# Nanobody variants against an HPt domain-containing protein

The target is an HPt domain-containing protein from an unclassified member of the Bacillota; the sequence used may be one domain of a longer protein. HPt domains typically pass phosphoryl groups along bacterial signaling relays. The binder is a nanobody, a single antibody domain that usually meets its target through three loops, CDR1, CDR2 and CDR3, held on a framework. Every structure and every binding outcome below was computed, not measured, and any of them could be wrong.

Target sequence: MEENISLFIKDMGIDSLEDIVGLYQDFMDECNQLVLEIEKSFEENSFDMVFTEKLLHNLKGVSANLYVNEVFEKATILDDLLKTQDKNSYVYKEMFHLWQQVLAAYTVAKVGIINYFLQRGYNLTS

Starting binder sequence: QVQLVESGGGLVQAGGSLRLSCAVSGRFIRILAMGWFRQAPGKEREFVATITGRGGSTLYADSVKGRFTISRDTAKNMVFLQMNSLKIEDTALYYCAVEAIILDDDGSYSSFYAYWGQGTQVTVSS

In silico complex, binder last:
Amino acid sequence: MEENISLFIKDMGIDSLEDIVGLYQDFMDECNQLVLEIEKSFEENSFDMVFTEKLLHNLKGVSANLYVNEVFEKATILDDLLKTQDKNSYVYKEMFHLWQQVLAAYTVAKVGIINYFLQRGYNLTS
Amino acid sequence: QVQLVESGGGLVQAGGSLRLSCAVSGRFIRILAMGWFRQAPGKEREFVATITGRGGSTLYADSVKGRFTISRDTAKNMVFLQMNSLKIEDTALYYCAVEAIILDDDGSYSSFYAYWGQGTQVTVSS
Repeated sequence: MEENISLFIKDMGIDSLEDIVGLYQDFMDECNQLVLEIEKSFEENSFDMVFTEKLLHNLKGVSANLYVNEVFEKATILDDLLKTQDKNSYVYKEMFHLWQQVLAAYTVAKVGIINYFLQRGYNLTS
Repeated sequence: QVQLVESGGGLVQAGGSLRLSCAVSGRFIRILAMGWFRQAPGKEREFVATITGRGGSTLYADSVKGRFTISRDTAKNMVFLQMNSLKIEDTALYYCAVEAIILDDDGSYSSFYAYWGQGTQVTVSS
């Protein structure tokens, strides 16, 4: 994560680390909610594939915007799978497996974000 | 709300093996993910391995892939790290981390947090 955040700061040309901290706090707050909703979607007796794809698409987009590359890459794989499935013929176990890979990547990214800013005097809440 | 206790660290010769354990206790609804991180003196804390609570999906840092194995006992809320072919570069304080969903005061799921243990020292000698 350090290289990714450093590149984001460079590309955005933002001088205030305090403003950057706020962007990553907002990212984690939004993604935490998306993760809870996606987890709930995979717990339902009736899997809502259209709704789940909408959530994954959002997670993919916000990850790309903040250079959270590992989440973006894994979310893209699952989002692409969700887009190509129809209601009559889909592979639930593969979707669930890919979701668990996204969740693992997000867990790692979140700790990396928190550590990056903690080392620079800013506390984030996960 | 959540407590983590690491154990299993120690002094080992290069090429040797160690098994780390982490016990997770306290009040939580569900564990989303569990993992290991490490910090060598004068370096940033780095990701080692993670495993998801429901799916058992694993992710490894490239530096430990093929040498380290993360596993879990979901019934006992424990996570393990089997470390083989240890190198001097693996010398660090190893932290267990957990993401858990907690119950809100109003009885709803509102958030999840990363929790950290105190760490267990692994020292690899030549």

Residues are numbered sequentially along each chain as shown.

## The site

The modelled site lay almost entirely on helices of the target, and its character changed from one region to the next. One region was acidic, with the target's E39 and E43. The binder's R30 (CDR1) and R54 (CDR2) both formed salt bridges there. A polar stretch around the target's Q100 ran into the small, greasy L103 and A104. T52 (CDR2) hydrogen-bonded to Q100 and packed on all three, while the backbone of G55 (CDR2) also hydrogen-bonded to Q100.

A third region, made by the target's N32, V35 and L36, was mostly hydrophobic and received F112 and I101 from CDR3. Near the target's T107 and K110, E99 (CDR3) made a hydrogen bond to the first and a salt bridge to the second. Framework residues F37, F47 and W116 packed on the target's V108 and V111. One feature looked awkward: the binder's E44 sat near the target's E2, and both are negatively charged.

The starting design was the first running best.

## G53W

The variant carried one mutation in CDR2, G53W, and was predicted to be strongly damaging. G53 had no lasting contact with the target, so no known interaction was given up. With tryptophan there, the model found no dependable placement of the binder on the target. The likely problem, as an inference, was bulk: a very large side chain replaced a residue that has none, in a loop whose neighbors T52, R54 and G55 were all engaged. The starting design remained the running best.

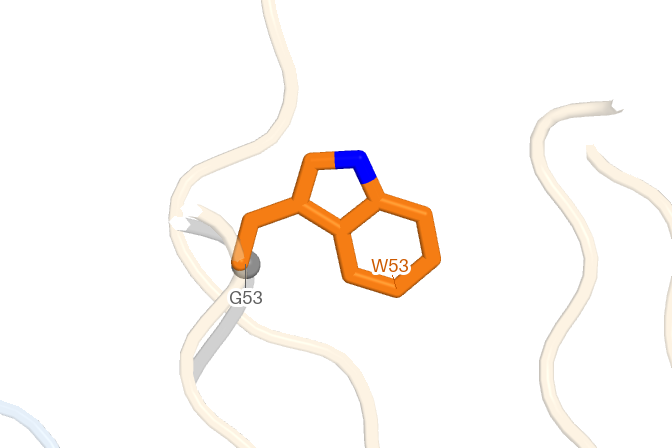
Close-up of G53W, with the old side chain in gray and the new one in orange; target residues would be blue, but none is close enough to be drawn. Each close-up shows one of several predicted models, with close polar atoms joined by dashes; the text follows the consensus of the predictions, so the two can differ.

## S111W

S111W, in CDR3, came out far behind in the prediction. The serine had only grazed the target's L36. Tryptophan could in principle have offered that leucine more hydrophobic surface, yet the variant had no trustworthy bound arrangement in the model. The size of the new side chain may have been too much for this part of the loop, though the contacts alone cannot confirm it. The running best was unchanged.

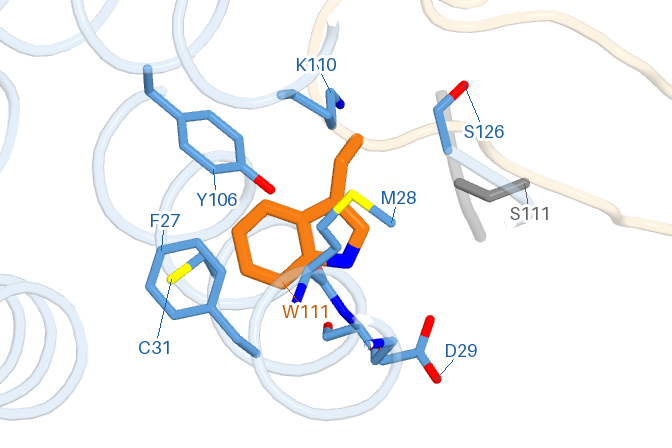
Close-up of S111W, laid onto the earlier design's pose, with target residues including F27, Y106, K110 and S126.

## A114S

A114S, a small change near the end of CDR3, was predicted to be advantageous. Alanine had lightly touched the target's S126; serine lightly touched both S126 and K110. A small polar side chain plausibly suits those polar neighbors better than a methyl group does. Elsewhere, the binder's E44 gained a hydrogen bond to the target's Q119, while F112 lost its packing on L36. The variant became the running best, and S114 was carried forward.

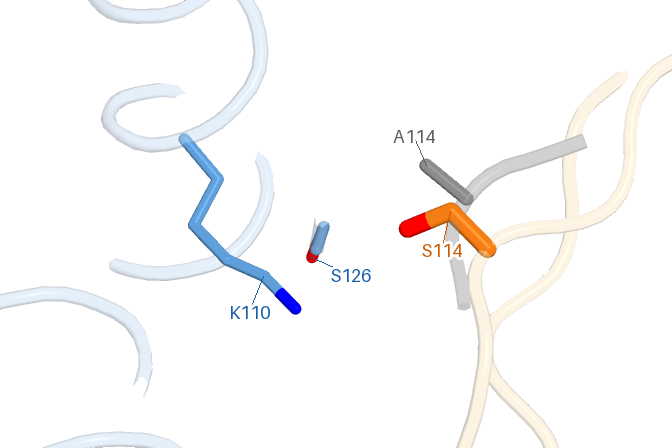
Close-up of A114S, with target residues K110 and S126.

## G55F

G55F, in CDR2, had a strongly negative predicted effect. G55 had used its backbone to hydrogen-bond to the target's Q100. Phenylalanine has a backbone too, so the mutation did not remove the bonding group itself, but the variant could not be placed with any confidence. The inference is that a large aromatic side chain left too little room for the loop to sit as before. G55 was retained in the running best.

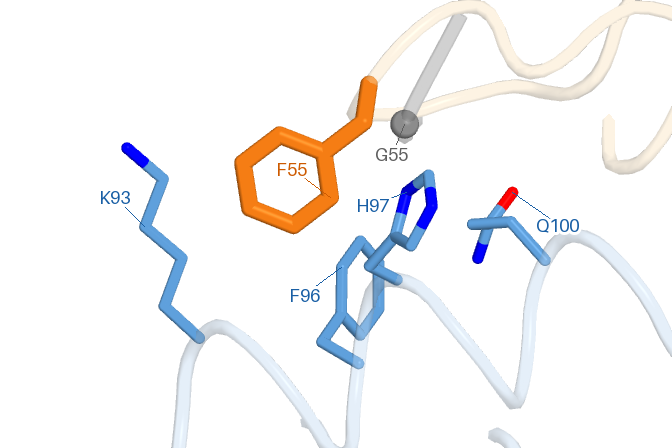
Close-up of G55F, with target residues K93, F96, H97 and Q100.

## S57D, L59Y and S114D

This variant combined two CDR2 mutations, S57D and L59Y, with S114D in CDR3, and was predicted to diminish binding severely. Beforehand, S57 packed on the target's Q100, L59 packed on A104, and S114 brushed K110 and S126. None of these contacts could be followed afterward, because the model gave no reliable pose. Charge does not offer a simple account, since an aspartate near the positively charged K110 might have been expected to help. The three mutations were not separated, so none can be blamed individually. The running best stayed in place.

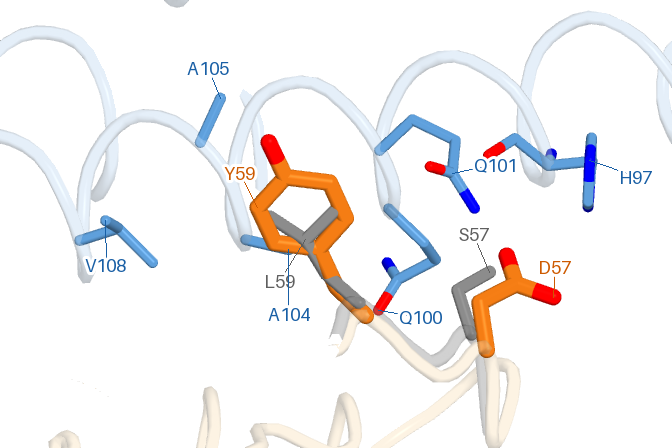
Close-up of S57D and L59Y, with target residues including Q100, Q101, A104 and V108.

## I101F, Y109Q and F112S

Three CDR3 mutations, I101F, Y109Q and F112S, came out far behind in the prediction as a group. Here the contacts remained visible. F101 kept the packing of I101 on the target's L36 and added K40. Q109 only skimmed K40, where Y109 had packed. F112 had packed on N32 and V35; S112 merely grazed N32, K110 and S126. The loss of hydrophobic surface beside V35 is a plausible contributor, but the combination does not isolate it. The running best kept all three original residues.

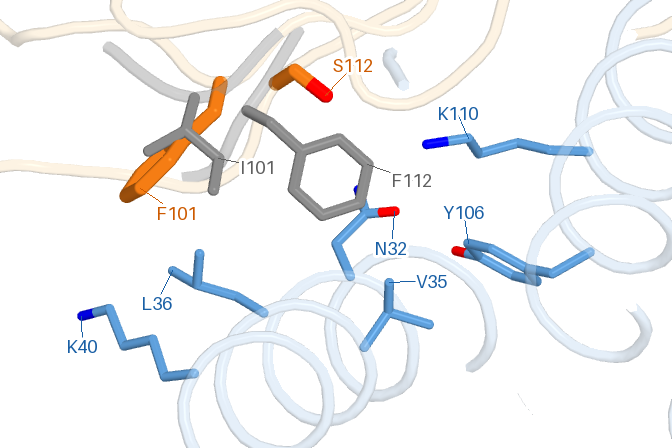
Close-up of I101F and F112S, with target residues including N32, V35, L36 and K40.

## T52Y, F112Y and S114K

T52Y in CDR2, together with F112Y and S114K in CDR3, was predicted to be strongly damaging. T52 had hydrogen-bonded to the target's Q100 and packed on Q100, L103 and A104, F112 had packed on N32 and V35, and S114 had touched K110 and S126. The variant yielded no dependable pose in which to look for replacements. One possible factor was like charge, with K114 placed near the target's K110, but the larger T52Y and the more polar F112Y were equally open to suspicion. The running best did not change.

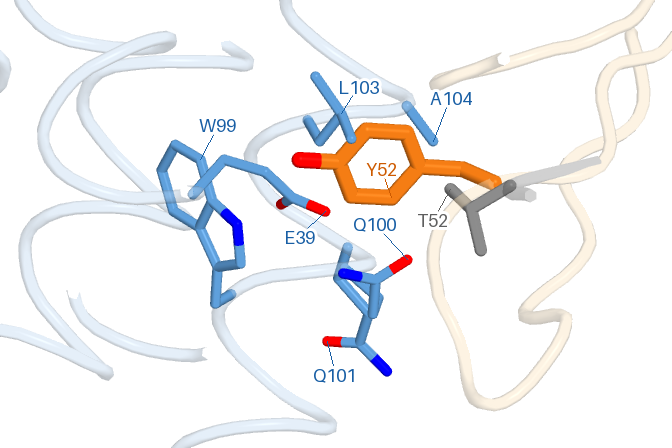
Close-up of T52Y, laid onto the earlier design's pose, with target residues including Q100, L103 and A104.

## S111E

S111E returned to the CDR3 position beside the target's L36, and it came out behind in the prediction, by a clear but not extreme margin. The light touch of S111 on L36 disappeared, and E111 found no lasting contact of its own. A charged side chain has little to gain from a hydrophobic leucine, which may explain part of the loss. S111 stayed in the running best.

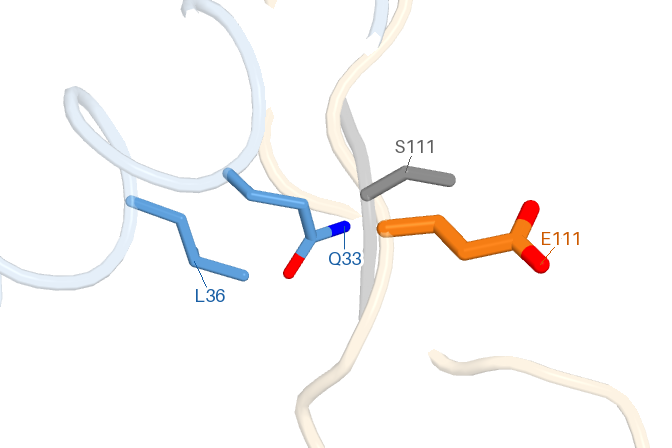
Close-up of S111E, with target residues Q33 and L36.

## L32Y, T52F and S111R

This variant joined L32Y in CDR1, T52F in CDR2 and S111R in CDR3, and its predicted effect was strongly negative. L32 had packed on the target's E39, T52 had bonded to Q100 and packed on its neighbors, and S111 had grazed L36. The model could not settle on a bound pose. Phenylalanine cannot make a side-chain hydrogen bond, so T52F probably gave up the link to Q100, but the share owed to each mutation is unknown. The running best was kept.

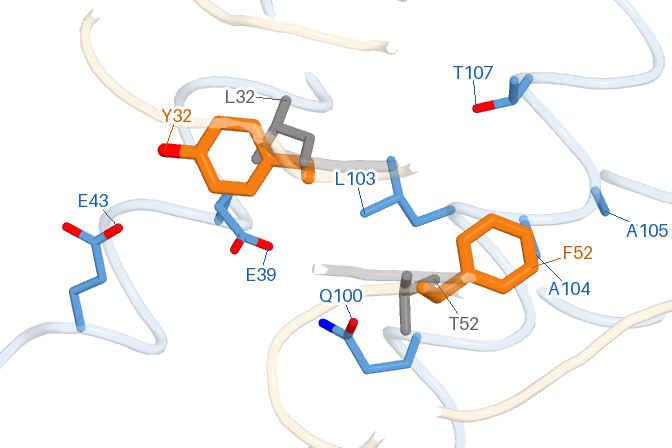
Close-up of L32Y and T52F, laid onto the earlier design's pose, with target residues including E39, Q100, L103 and A104.

## F112I

F112I, in CDR3, was predicted to boost binding. F112 had packed on the target's N32 and V35. I112 held both contacts and also packed on L36, while S114 gained a hydrogen bond to S126. Isoleucine is smaller than phenylalanine but still hydrophobic, and it plausibly suited the aliphatic V35 and L36. The variant became the running best, now carrying S114 and I112.

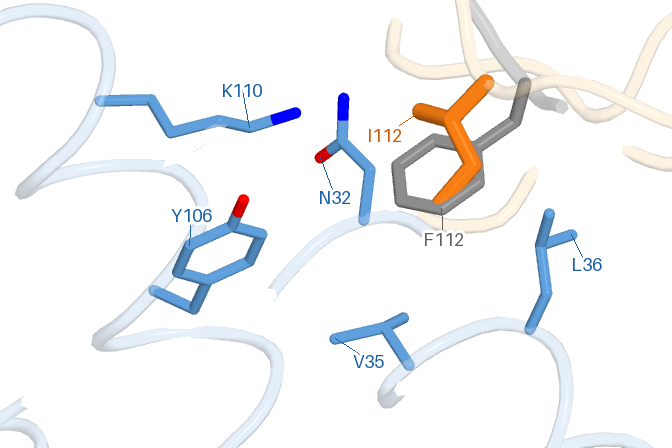
Close-up of F112I, with target residues N32, V35, L36, Y106 and K110.

## R30S

R30S, in CDR1, was predicted to be strongly damaging. R30 had made salt bridges with the target's E39 and E43 and had packed on E39. Serine is short and uncharged, so it could not replace those salt bridges, and the variant had no credible pose. Loss of positive charge opposite two glutamates is the likely reason. R30 stayed in the running best.

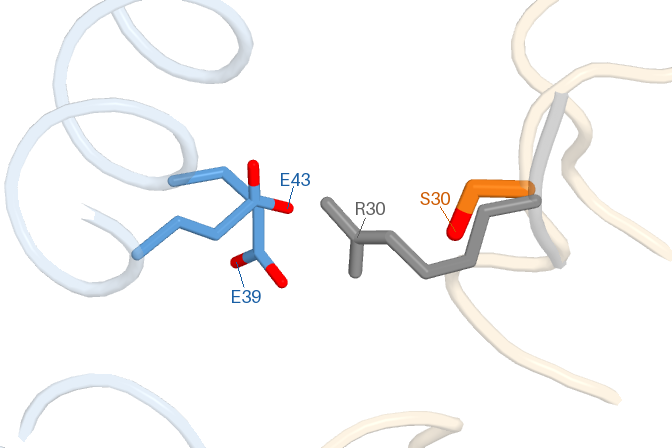
Close-up of R30S, laid onto the earlier design's pose, with target residues E39 and E43.

## R30P

R30P, at the same CDR1 position, likewise came out far behind in the prediction. The same salt bridges with the target's E39 and E43 were at stake, and proline, also uncharged, cannot form them. Again no firm pose emerged. Proline also restricts the backbone, which may have added to the harm. The running best stood.

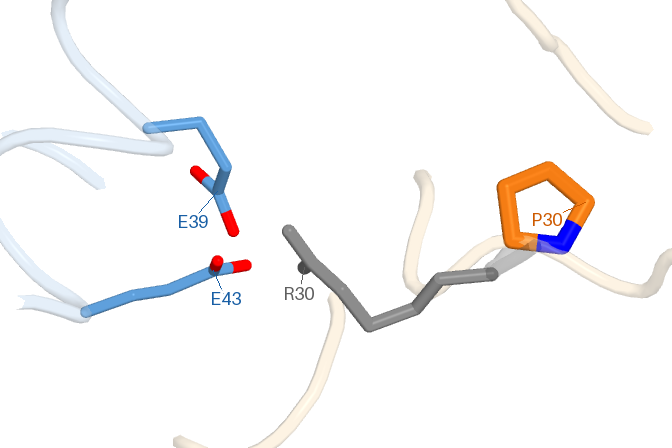
Close-up of R30P, laid onto the earlier design's pose, with target residues E39 and E43.

## F28N, S57V and Y109N

F28N in CDR1, S57V in CDR2 and Y109N in CDR3 were introduced together and were predicted to be highly advantageous. Positions 28 and 109 had no lasting contact with the target before or after. S57 had packed on Q100; V57 packed on both Q100 and Q101. I101 also gained packing on E39, whereas T52 lost L103 and S114 lost its hydrogen bond to S126. Valine's larger hydrophobic surface could account for the added contact at position 57, but the size of the gain is not explained by the contacts and cannot be assigned to any one mutation. All three were carried forward in the new running best.

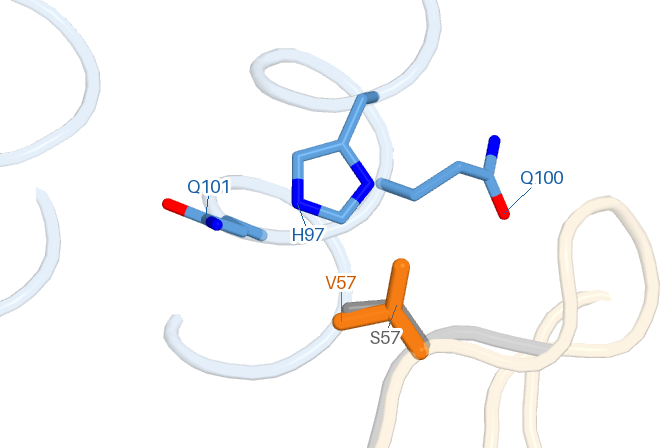
Close-up of S57V, with target residues H97, Q100 and Q101.

## T52Q, R54T and I112E

T52Q and R54T in CDR2, with I112E in CDR3, were predicted to diminish binding severely. T52 had bonded to the target's Q100, R54 had formed salt bridges with E39 and E43 and packed on F96, and I112 had packed on N32, V35 and L36. No confident arrangement replaced them. R54T removed a positive charge facing two glutamates, and I112E put a negative charge in a largely hydrophobic spot. Either could plausibly hurt, but they were not tested apart. The running best was unchanged.

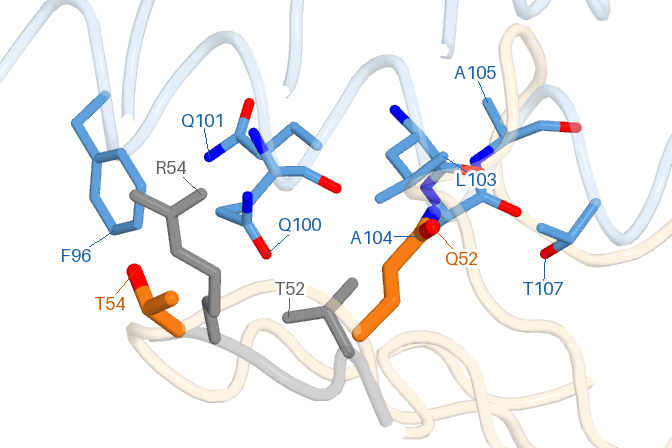
Close-up of T52Q and R54T, laid onto the earlier design's pose, with target residues including F96, Q100, L103 and A104.

## I112L

I112L, alone in CDR3, was predicted to be strongly damaging. I112 had packed on the target's N32, V35 and L36, and the model offered no reliable pose for the leucine version. Isoleucine and leucine have the same number of atoms and similar hydrophobicity, so neither size nor polarity explains so large a drop. I112 remained in the running best.

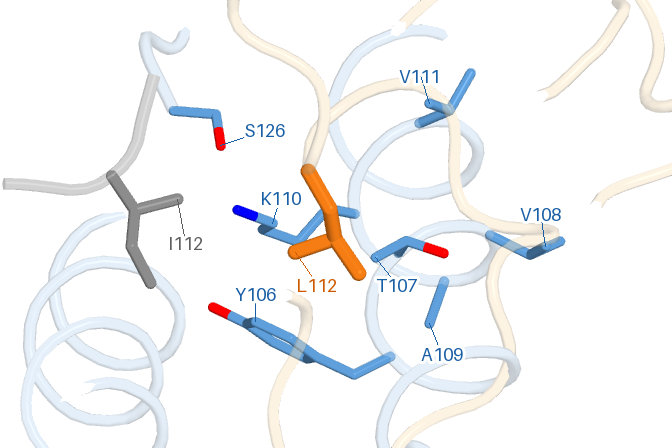
Close-up of I112L, laid onto the earlier design's pose, with target residues including Y106, K110, V111 and S126.

## S110T, I112L and Y113E

This variant placed I112L alongside two other CDR3 mutations, S110T and Y113E, and the trio was predicted to be tolerated, with essentially no change. L112 packed on the target's N32 and V35 but not on L36. T110 brushed L36 just as S110 had, position 113 had no lasting contact either way, and S114 regained its hydrogen bond to S126. That bond may have offset the lost packing. Why leucine fared so differently here than on its own remains unresolved. With no gain, the running best was left as it was.

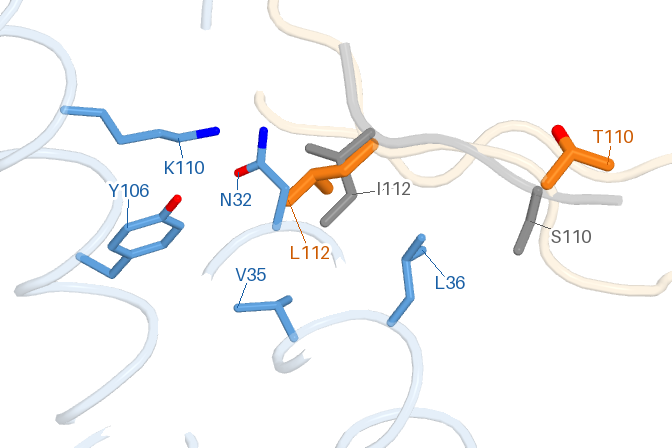
Close-up of S110T and I112L, with target residues N32, V35, L36, Y106 and K110.

## The final design

The overall best was the variant that introduced F28N, S57V and Y109N on top of A114S and F112I. It was predicted to be far better than the starting design, with a confidently modelled interface.

Final binder sequence: QVQLVESGGGLVQAGGSLRLSCAVSGRNIRILAMGWFRQAPGKEREFVATITGRGGVTLYADSVKGRFTISRDTAKNMVFLQMNSLKIEDTALYYCAVEAIILDDDGSNSSIYSYWGQGTQVTVSS

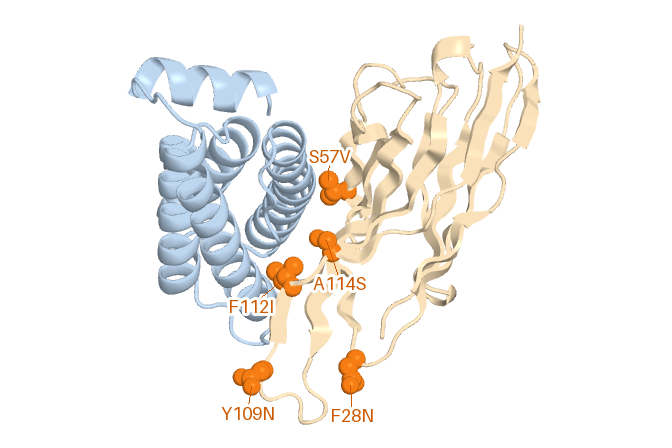
The whole final complex, with the target in pale blue, the binder in pale orange, and the side chains that differ from the start shown as orange spheres.

## What this target wants from a binder

The predictions favor positive charge opposite the target's E39 and E43. R30 has the clearest support, since both uncharged replacements were strongly damaging on their own. R54 makes salt bridges to the same glutamates in the final model, but its only replacement was tested in company.

Beside the target's N32, V35 and L36, position 112 favors a compact hydrophobic side chain. Isoleucine improved on phenylalanine; serine, tyrosine and glutamate appeared only in losing combinations. Leucine is an open question, having failed alone and been tolerated in company. I101 supports the same region through L36.

Around the target's Q100, T52 pairs a hydrogen bond with close packing, and every variant that replaced it lost badly, though always alongside other mutations. V57 is a promising neighbor, packing on Q100 and Q101, but its own contribution was never isolated. Large aromatic residues at G53 and G55 are best avoided. The case for G55 rests on that result more than on its backbone bond to Q100, which is not among the final design's main contacts.

Near the target's K110 and S126, a small polar serine at position 114 is favored over alanine; aspartate and lysine fared badly there only in combinations. At S111, tryptophan and glutamate were each unfavorable alone, so the small serine is the safer choice.

Some apparent anchors were never varied. E99 forms a salt bridge with K110, and F37, F47 and W116 pack on V108 or V111; their chemistry fits, and keeping them is prudent. E44 is more ambiguous, bonding to Q119 while sitting near the like-charged E2. Overall, the predictions favor arginine facing the glutamates, compact hydrophobic contact at V35 and L36, and small residues where the loops have little room.